# Binder positions on a leucine-rich repeat domain-containing protein from *Metamycoplasma hominis*

The target is a leucine-rich repeat domain-containing protein from *Metamycoplasma hominis*; the sequence used may be one domain of it.

Target sequence: MAKAFENRKKVIIPNFVKKIEEGAFADLNLKEVVLNEGIERIGSNAFKNSRLEVATIPNSVKKIGTNAFLAGVWHYYYNGQIFYPSLKEVYYKGNKNNTPWNWKDIGIDINIVKEI

Starting design, a 66-residue minibinder: MRIEVQLFIELDDGEVVARAPTDEVLDRVAERLNDDDDDDDDEKEIDLTIDIDGKEVPALVIVYRA

In silico complex, binder last:
């Protein structure tokens, strides 16, 4: 009973998936994604506005689209809106200073990225 | 109870992609889950054939409790 109310939302991408299309998991209440070692492409906005807290990015990834990991929640105020990022841990199986993407463009603060 | 649906589709070139489910896919999943199923498992796999642009395409659906 108690475990059901917590409902941890986790996506494990099957090992035969090569691409996550644009927006495929956008706006979903996801907390964790596990990307398969063979995944090559992650489309723009793939996890945009999700509640992702943890992501592990394998070295197989060759392309990540704009805002793919812009995970978090928007708070709306009288004079505007503020985005509160949800990502707490990002693990990368490569050299984070030598990637074909810009971490900020895909929605990730490079300072929370840990090489593994 | 709310469910989360993950849709994986094999394209014509054999490449498998993850795609956002349509309302039709969600309805098909709901029908399959009404068949004597329960929410004990956190994750279930369902094989579907869906219609994309007039073609029946094999799809793997993974359903988990939200």
């Amino acid at each position: 009973m108690a475990k059901a109310f917590e409902n941890r939302k986790k996506v494990i991408i099957p090992n035969f998936v090569k691409k996550i299309e644009e927006g495929a998991f956008a706006d979903l209440n996801l907390k964790e994604v596990v990307l398969n070692e063979g995944i090559e492409r992650i489309g723009s906005n793939a996890f945009k506005n999700s509640r992702l807290e943890v992501a592990t990015i394998p070295n197989s990834v060759k392309k990540i689209g704009t805002n793919a990991f812009l995970a978090g929640v928007w708070h709306y105020y009288y004079n505007g809106q503020i985005f509160y990022p949800s990502l707490k841990e990002v693990y990368y199986k490569g050299n984070k200073n030598n990637t074909p993407w810009n971490w900020k463009d895909i929605g990730i603060d490079i300072n929370i990225v840990k090489e593994i | 109870m709310r469910i989360e649906v993950q849709l994986f589709i094999e394209l014509d070139d054999g490449e498998v992609v993850a795609r956002a489910p349509t309302d039709e896919v969600l309805d098909r999943v709901a029908e399959r889950l009404n068949d004597d199923d329960d929410d004990d498992d956190d994750e279930k796999e369902i094989d579907l054939t869906i219609d994309i642009d007039g073609k029946e395409v094999p799809a793997l659906v993974i359903v988990y409790r939200a």

Every structure and every outcome below comes from computation; none has been measured at the bench.

## Strand 2 and the loop that follows

The first variant carries three edits, E15N, Y64A and R65M, and is compared with the starting design, which serves as the first reference. In strand 2, E15 lies against target K18 and forms a salt bridge with target R41. In strand 4, Y64 packs on target V11, while R65 has no lasting contact. The result is a predicted loss, and the reference stands. The model no longer settles on a placement for the binder, so no new contacts can be read. Losing a negative charge beside K18 and R41 may contribute, but the three edits cannot be separated.

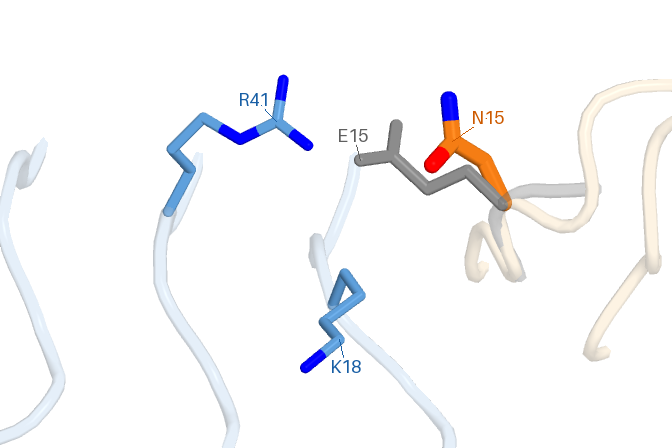
E15N, laid onto the earlier design's pose, near target K18 and R41; the old side chain is gray, the new one orange and the target's residues blue. Here and below, any dashes link polar atoms that lie close in one sampled model; a bond that most other predictions lack is treated as absent in the text.

The next variant has one edit, A20K, in the loop after strand 2. A20 is a small side chain resting on target A24. The edit brings a predicted gain, and K20 enters the reference. K20 reaches both G23 and A24 of the target, while binder F8 gives up its contact with target I13. A likely reason is reach: the longer chain covers more of the target loop than alanine can.

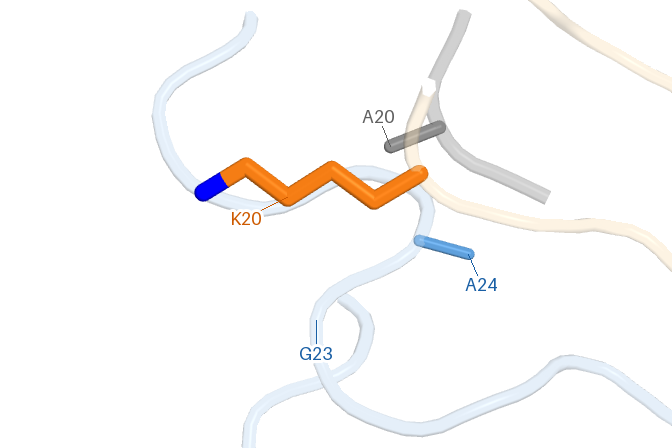
A20K beside target G23 and A24.

## Strand 1 and the turn at R19

Three edits come together here: E4V, L11S and E43A. In strand 1, E4 packs on target L28 and N29 and its side chain hydrogen-bonds to the backbone of N29. L11, also in strand 1, has no steady target contact, and E43, in a loop, packs on target F5. Set against the reference, the variant shows no clear predicted change and is not adopted. V4 now packs on target L30, S11 and A43 touch nothing steadily, F8 loses F25, and binder E15 sits near the like charge of target E40. The new greasy contact at V4 perhaps offsets the lost hydrogen bond, though the edits may also mask one another.

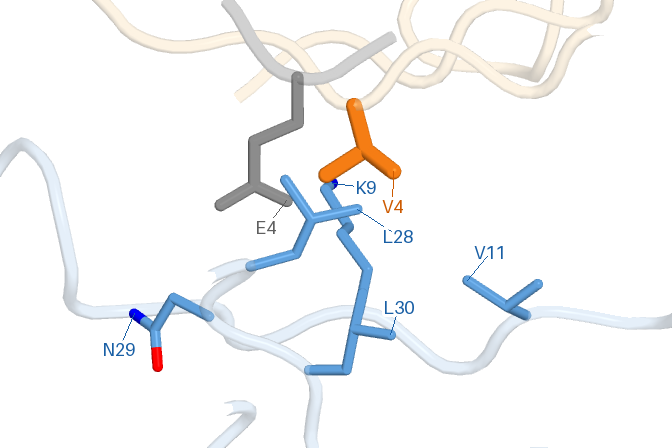
E4V near target K9, V11, L28, N29 and L30.

F8L changes a strand 1 residue whose ring packs on target P14, V17 and F25. This edit also leaves the prediction about level, so F8 stays in the reference. L8 keeps P14 and V17 and adds F16, but loses F25, and the binder's pose shifts. Binder Y64 picks up target V11, while E4 lets go of L28. Both side chains are hydrophobic, which probably explains why either is tolerated in this greasy patch.

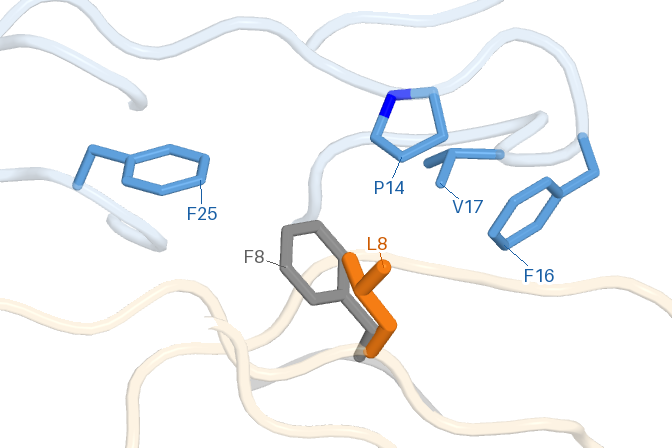
F8L near target P14, F16, V17 and F25.

R19A removes the arginine in the loop after strand 2, which packs on target E21 and forms a salt bridge with it. A large predicted loss follows, and R19 is retained. The binder has no dependable placement in the model with A19. Since this is the only edit, the loss belongs to position 19. Alanine can neither carry the positive charge that pairs with E21 nor cover it, which is the likely cause.

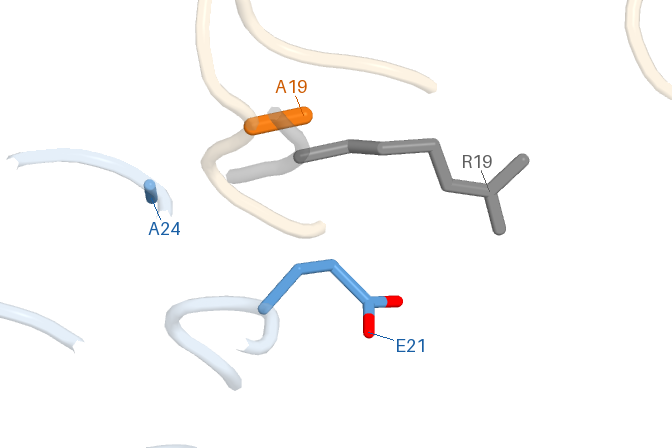
R19A near target E21 and A24.

## The E43 loop, strand 4 and the middle of strand 2

E43D shortens an acidic loop residue that packs on target F5. There is no clear predicted change, and the reference keeps E43. D43 leaves F5 and instead forms a salt bridge with target K9. The charge is the same and only the length differs, so one modest contact may simply be traded for another.

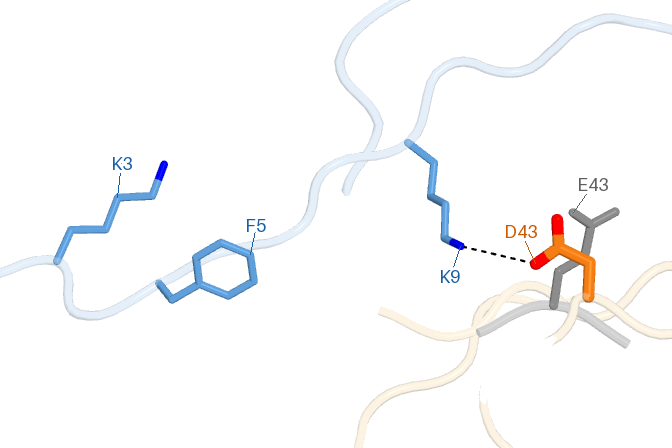
E43D near target K3, F5 and K9.

Y64F removes only the hydroxyl from a strand 4 tyrosine, which in the reference packs on target F5. Again the prediction barely moves, and Y64 remains. F64 has no more than a glancing contact with target K9. The ring itself is preserved, which may be why so little changes.

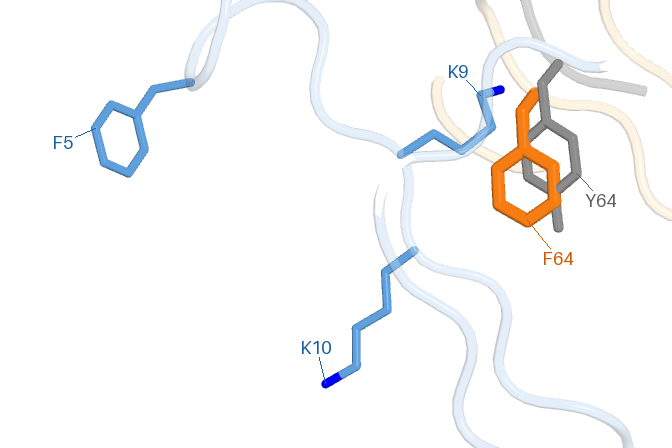
Y64F near target F5, K9 and K10.

A18W places a large aromatic side chain in strand 2, where A18 pairs backbone to backbone with target K19 and E21 and packs on I20 and F25. The variant suffers a large predicted loss and is set aside. The model finds no trustworthy placement for it. The likely reason is size: the strand runs close against the target here, leaving little room for an indole.

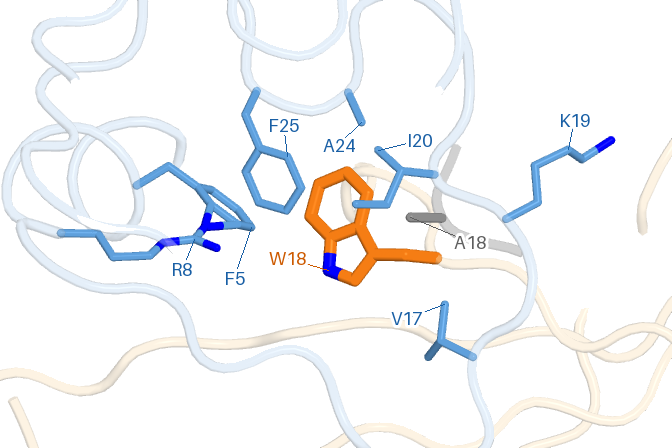
A18W near target F5, R8, V17, K19, I20, A24 and F25.

## The strand 1 face and the loop at position 20

Q6F replaces a polar strand 1 residue that packs on target V11 and F25. The outcome is a predicted gain, and F6 joins K20 in the reference. F6 keeps V11 and F25 and adds L28 and L30, while binder Y64 packs on V11 as well. All four residues that F6 meets are hydrophobic, so an aromatic ring probably suits them better than an amide.

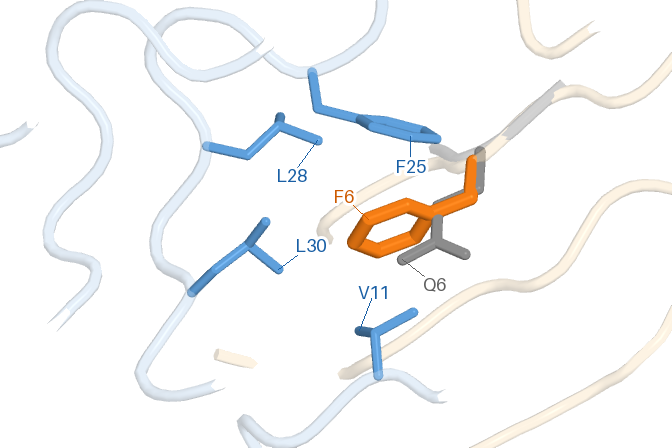
Q6F near target V11, F25, L28 and L30.

Another three-edit variant combines A18G, K20R and L60H. A18 has the strand pairing with target K19 and E21 and the packing on I20 and F25; K20 packs on target A24; L60, in strand 4, just grazes target F16. Together they give a predicted gain, and all three are carried forward. G18 keeps the backbone pairing but drops the side-chain packing. R20 still packs on A24, hydrogen-bonds to the backbone of G23 and A26, and forms a salt bridge with target D27. H60 packs on F16, and binder I62 gains P14. The opposite charges of R20 and D27 are a plausible help, but this variant alone cannot assign credit.

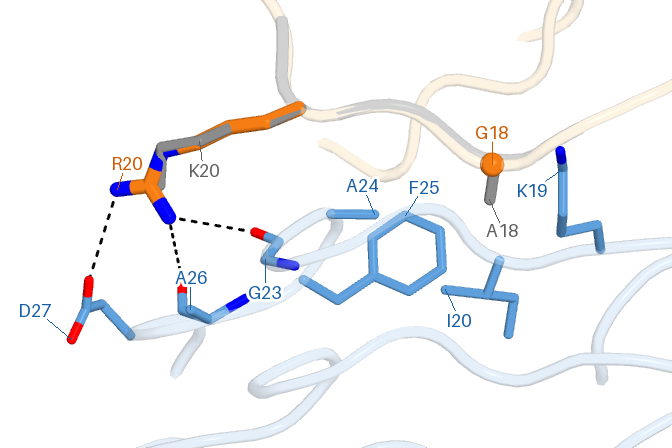
A18G and K20R near target K19, I20, G23, A24, F25, A26 and D27.

R20K then tests position 20 by itself, taking away the arginine that holds G23, A24, A26 and D27. Despite those contacts, the prediction stays about where it was, and R20 remains in the reference. K20 retains only the packing on A24, and binder D42 loses target K9. Lysine carries the same positive charge, which may be enough here. The extra arginine contacts, then, are not clearly what lifted the previous variant.

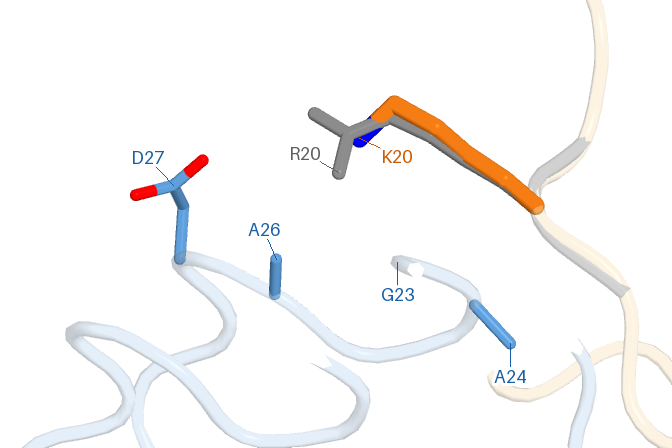
R20K near target G23, A24, A26 and D27.

## Strand positions with little target contact

L7F enlarges a strand 1 side chain that only brushes target F25. It produces a predicted loss, and L7 is kept. F7 makes the same slight contact, so the interface does not explain the result. The added bulk may disturb packing within the binder.

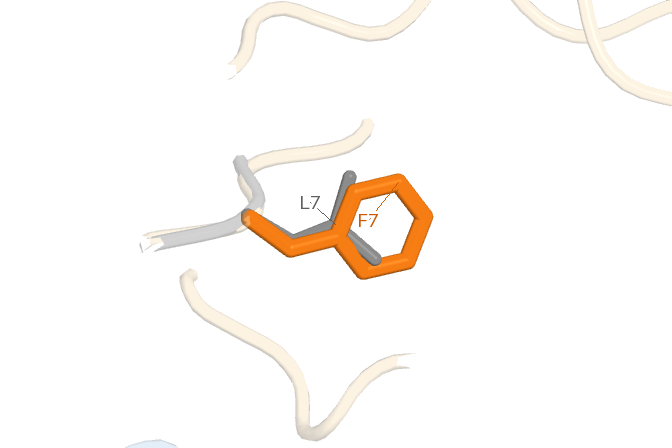
L7F, with no target residue close enough to be drawn.

I52V trims a strand 3 residue that has no steady contact with the target. No clear predicted change results, and I52 stays. V52 is equally without contact, although binder H60 loses its packing on target F16. The two side chains are alike in shape and greasiness, which fits the flat outcome.

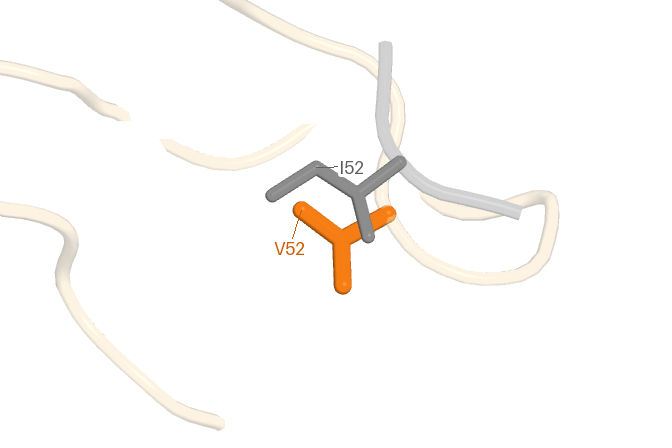
I52V, with no target residue close enough to be drawn.

## The E4 end of strand 1 and its strand 4 neighbor

E4K, F8Y and P21I arrive together. E4 packs on target L28 and N29 and hydrogen-bonds to the backbone of N29; F8 packs on I13, P14, V17 and F25; P21, in the loop after strand 2, lightly touches A24. This variant takes a large predicted loss, and none of its edits is kept. The binder's placement becomes unreliable in the model. Y8 would bring a polar hydroxyl to a hydrophobic patch, one possible factor, but the blame cannot be divided among the three.

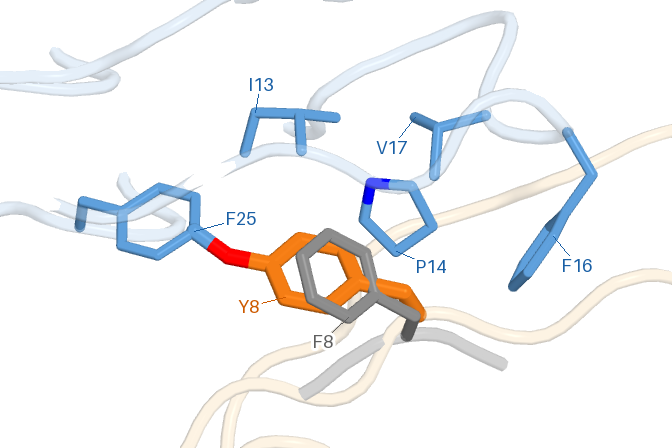
F8Y near target I13, P14, F16, V17 and F25.

E4Q changes position 4 alone, starting from the same contacts with L28 and N29. A predicted gain results, and Q4 enters the reference. Q4 still packs on N29 and hydrogen-bonds to its backbone, though L28 is lost. Elsewhere, the backbones of binder D41 and R65 hydrogen-bond to target K9 and N7, while D42 gives up its packing and salt bridge with K9. Glutamine is neutral yet still polar, which probably lets it keep the N29 bond without a buried or unpaired charge.

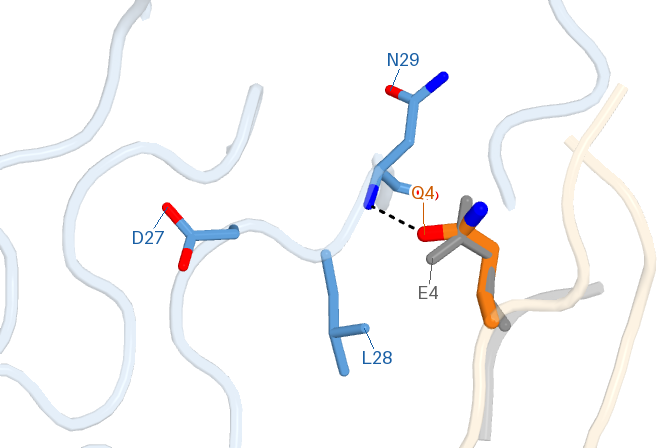
E4Q near target D27, L28 and N29.

R65K edits strand 4, where the backbone of R65 hydrogen-bonds to target N7. The change brings a predicted loss, and R65 is retained. K65 has no steady target contact, and D41 loses its backbone bond to K9. Y64 switches its hydrogen bond from the backbone of N29 to that of K10, and D42 regains a salt bridge with K9. Charge is conserved, so it does not account for the loss; the contacts show a rearrangement without a clear cause.

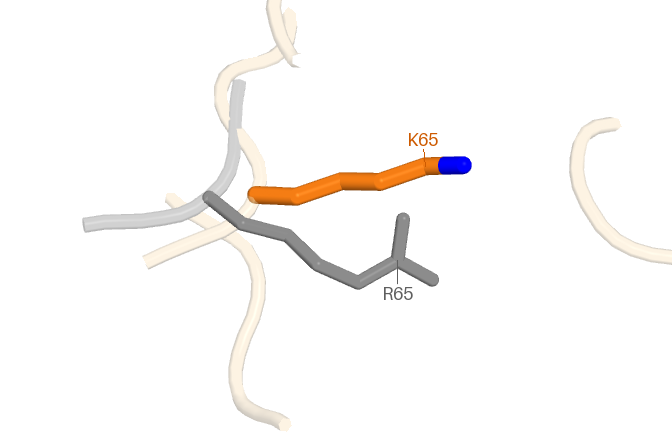
R65K, with no target residue close enough to be drawn.

## What this target wants from a binder

The best design overall is the last reference, carrying E4Q, Q6F, A18G, A20R and L60H. It shows a large predicted gain over the starting design, with a confident modelled interface.

Final design: MRIQVFLFIELDDGEVVGRRPTDEVLDRVAERLNDDDDDDDDEKEIDLTIDIDGKEVPAHVIVYRA

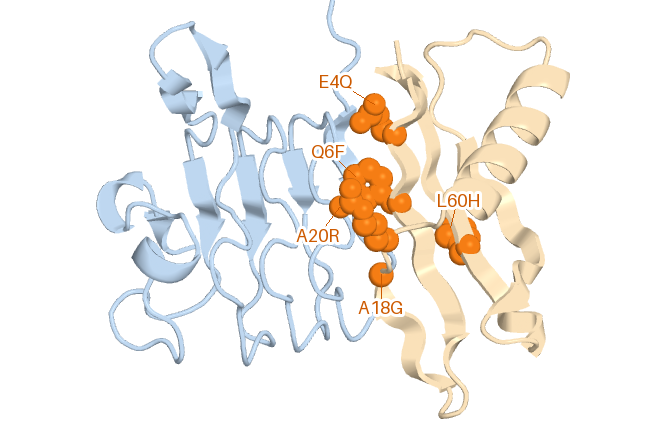
The whole final complex, with the target pale blue, the binder pale orange and the side chains that differ from the start as orange spheres.

The predictions favor a hydrophobic strand 1 face against target V11, F25, L28 and L30. Phenylalanine suits position 6; position 8 accepts phenylalanine or leucine, while tyrosine was seen only in a losing combination. At position 4, neutral, polar glutamine is favored for its bond to N29. Valine there came out level and lysine fared badly, each alongside other edits.

In strand 2, position 18 needs a small residue that leaves the backbone pairing with K19 and E21 intact: tryptophan is strongly disfavored, and glycine appears only in a combined gain. Position 19 calls for arginine opposite E21. Position 20 favors a long, positive side chain over alanine, with lysine and arginine about equal. An acid at position 15 faces K18, but its value was never isolated.

In strand 4, arginine is favored over lysine at 65, for reasons the contacts leave open, and Y64 tolerates phenylalanine. Histidine at 60 packs on F16, yet its own share of the gain is unknown. What to avoid is bulk at 18, loss of charge at 19 and a larger ring at 7.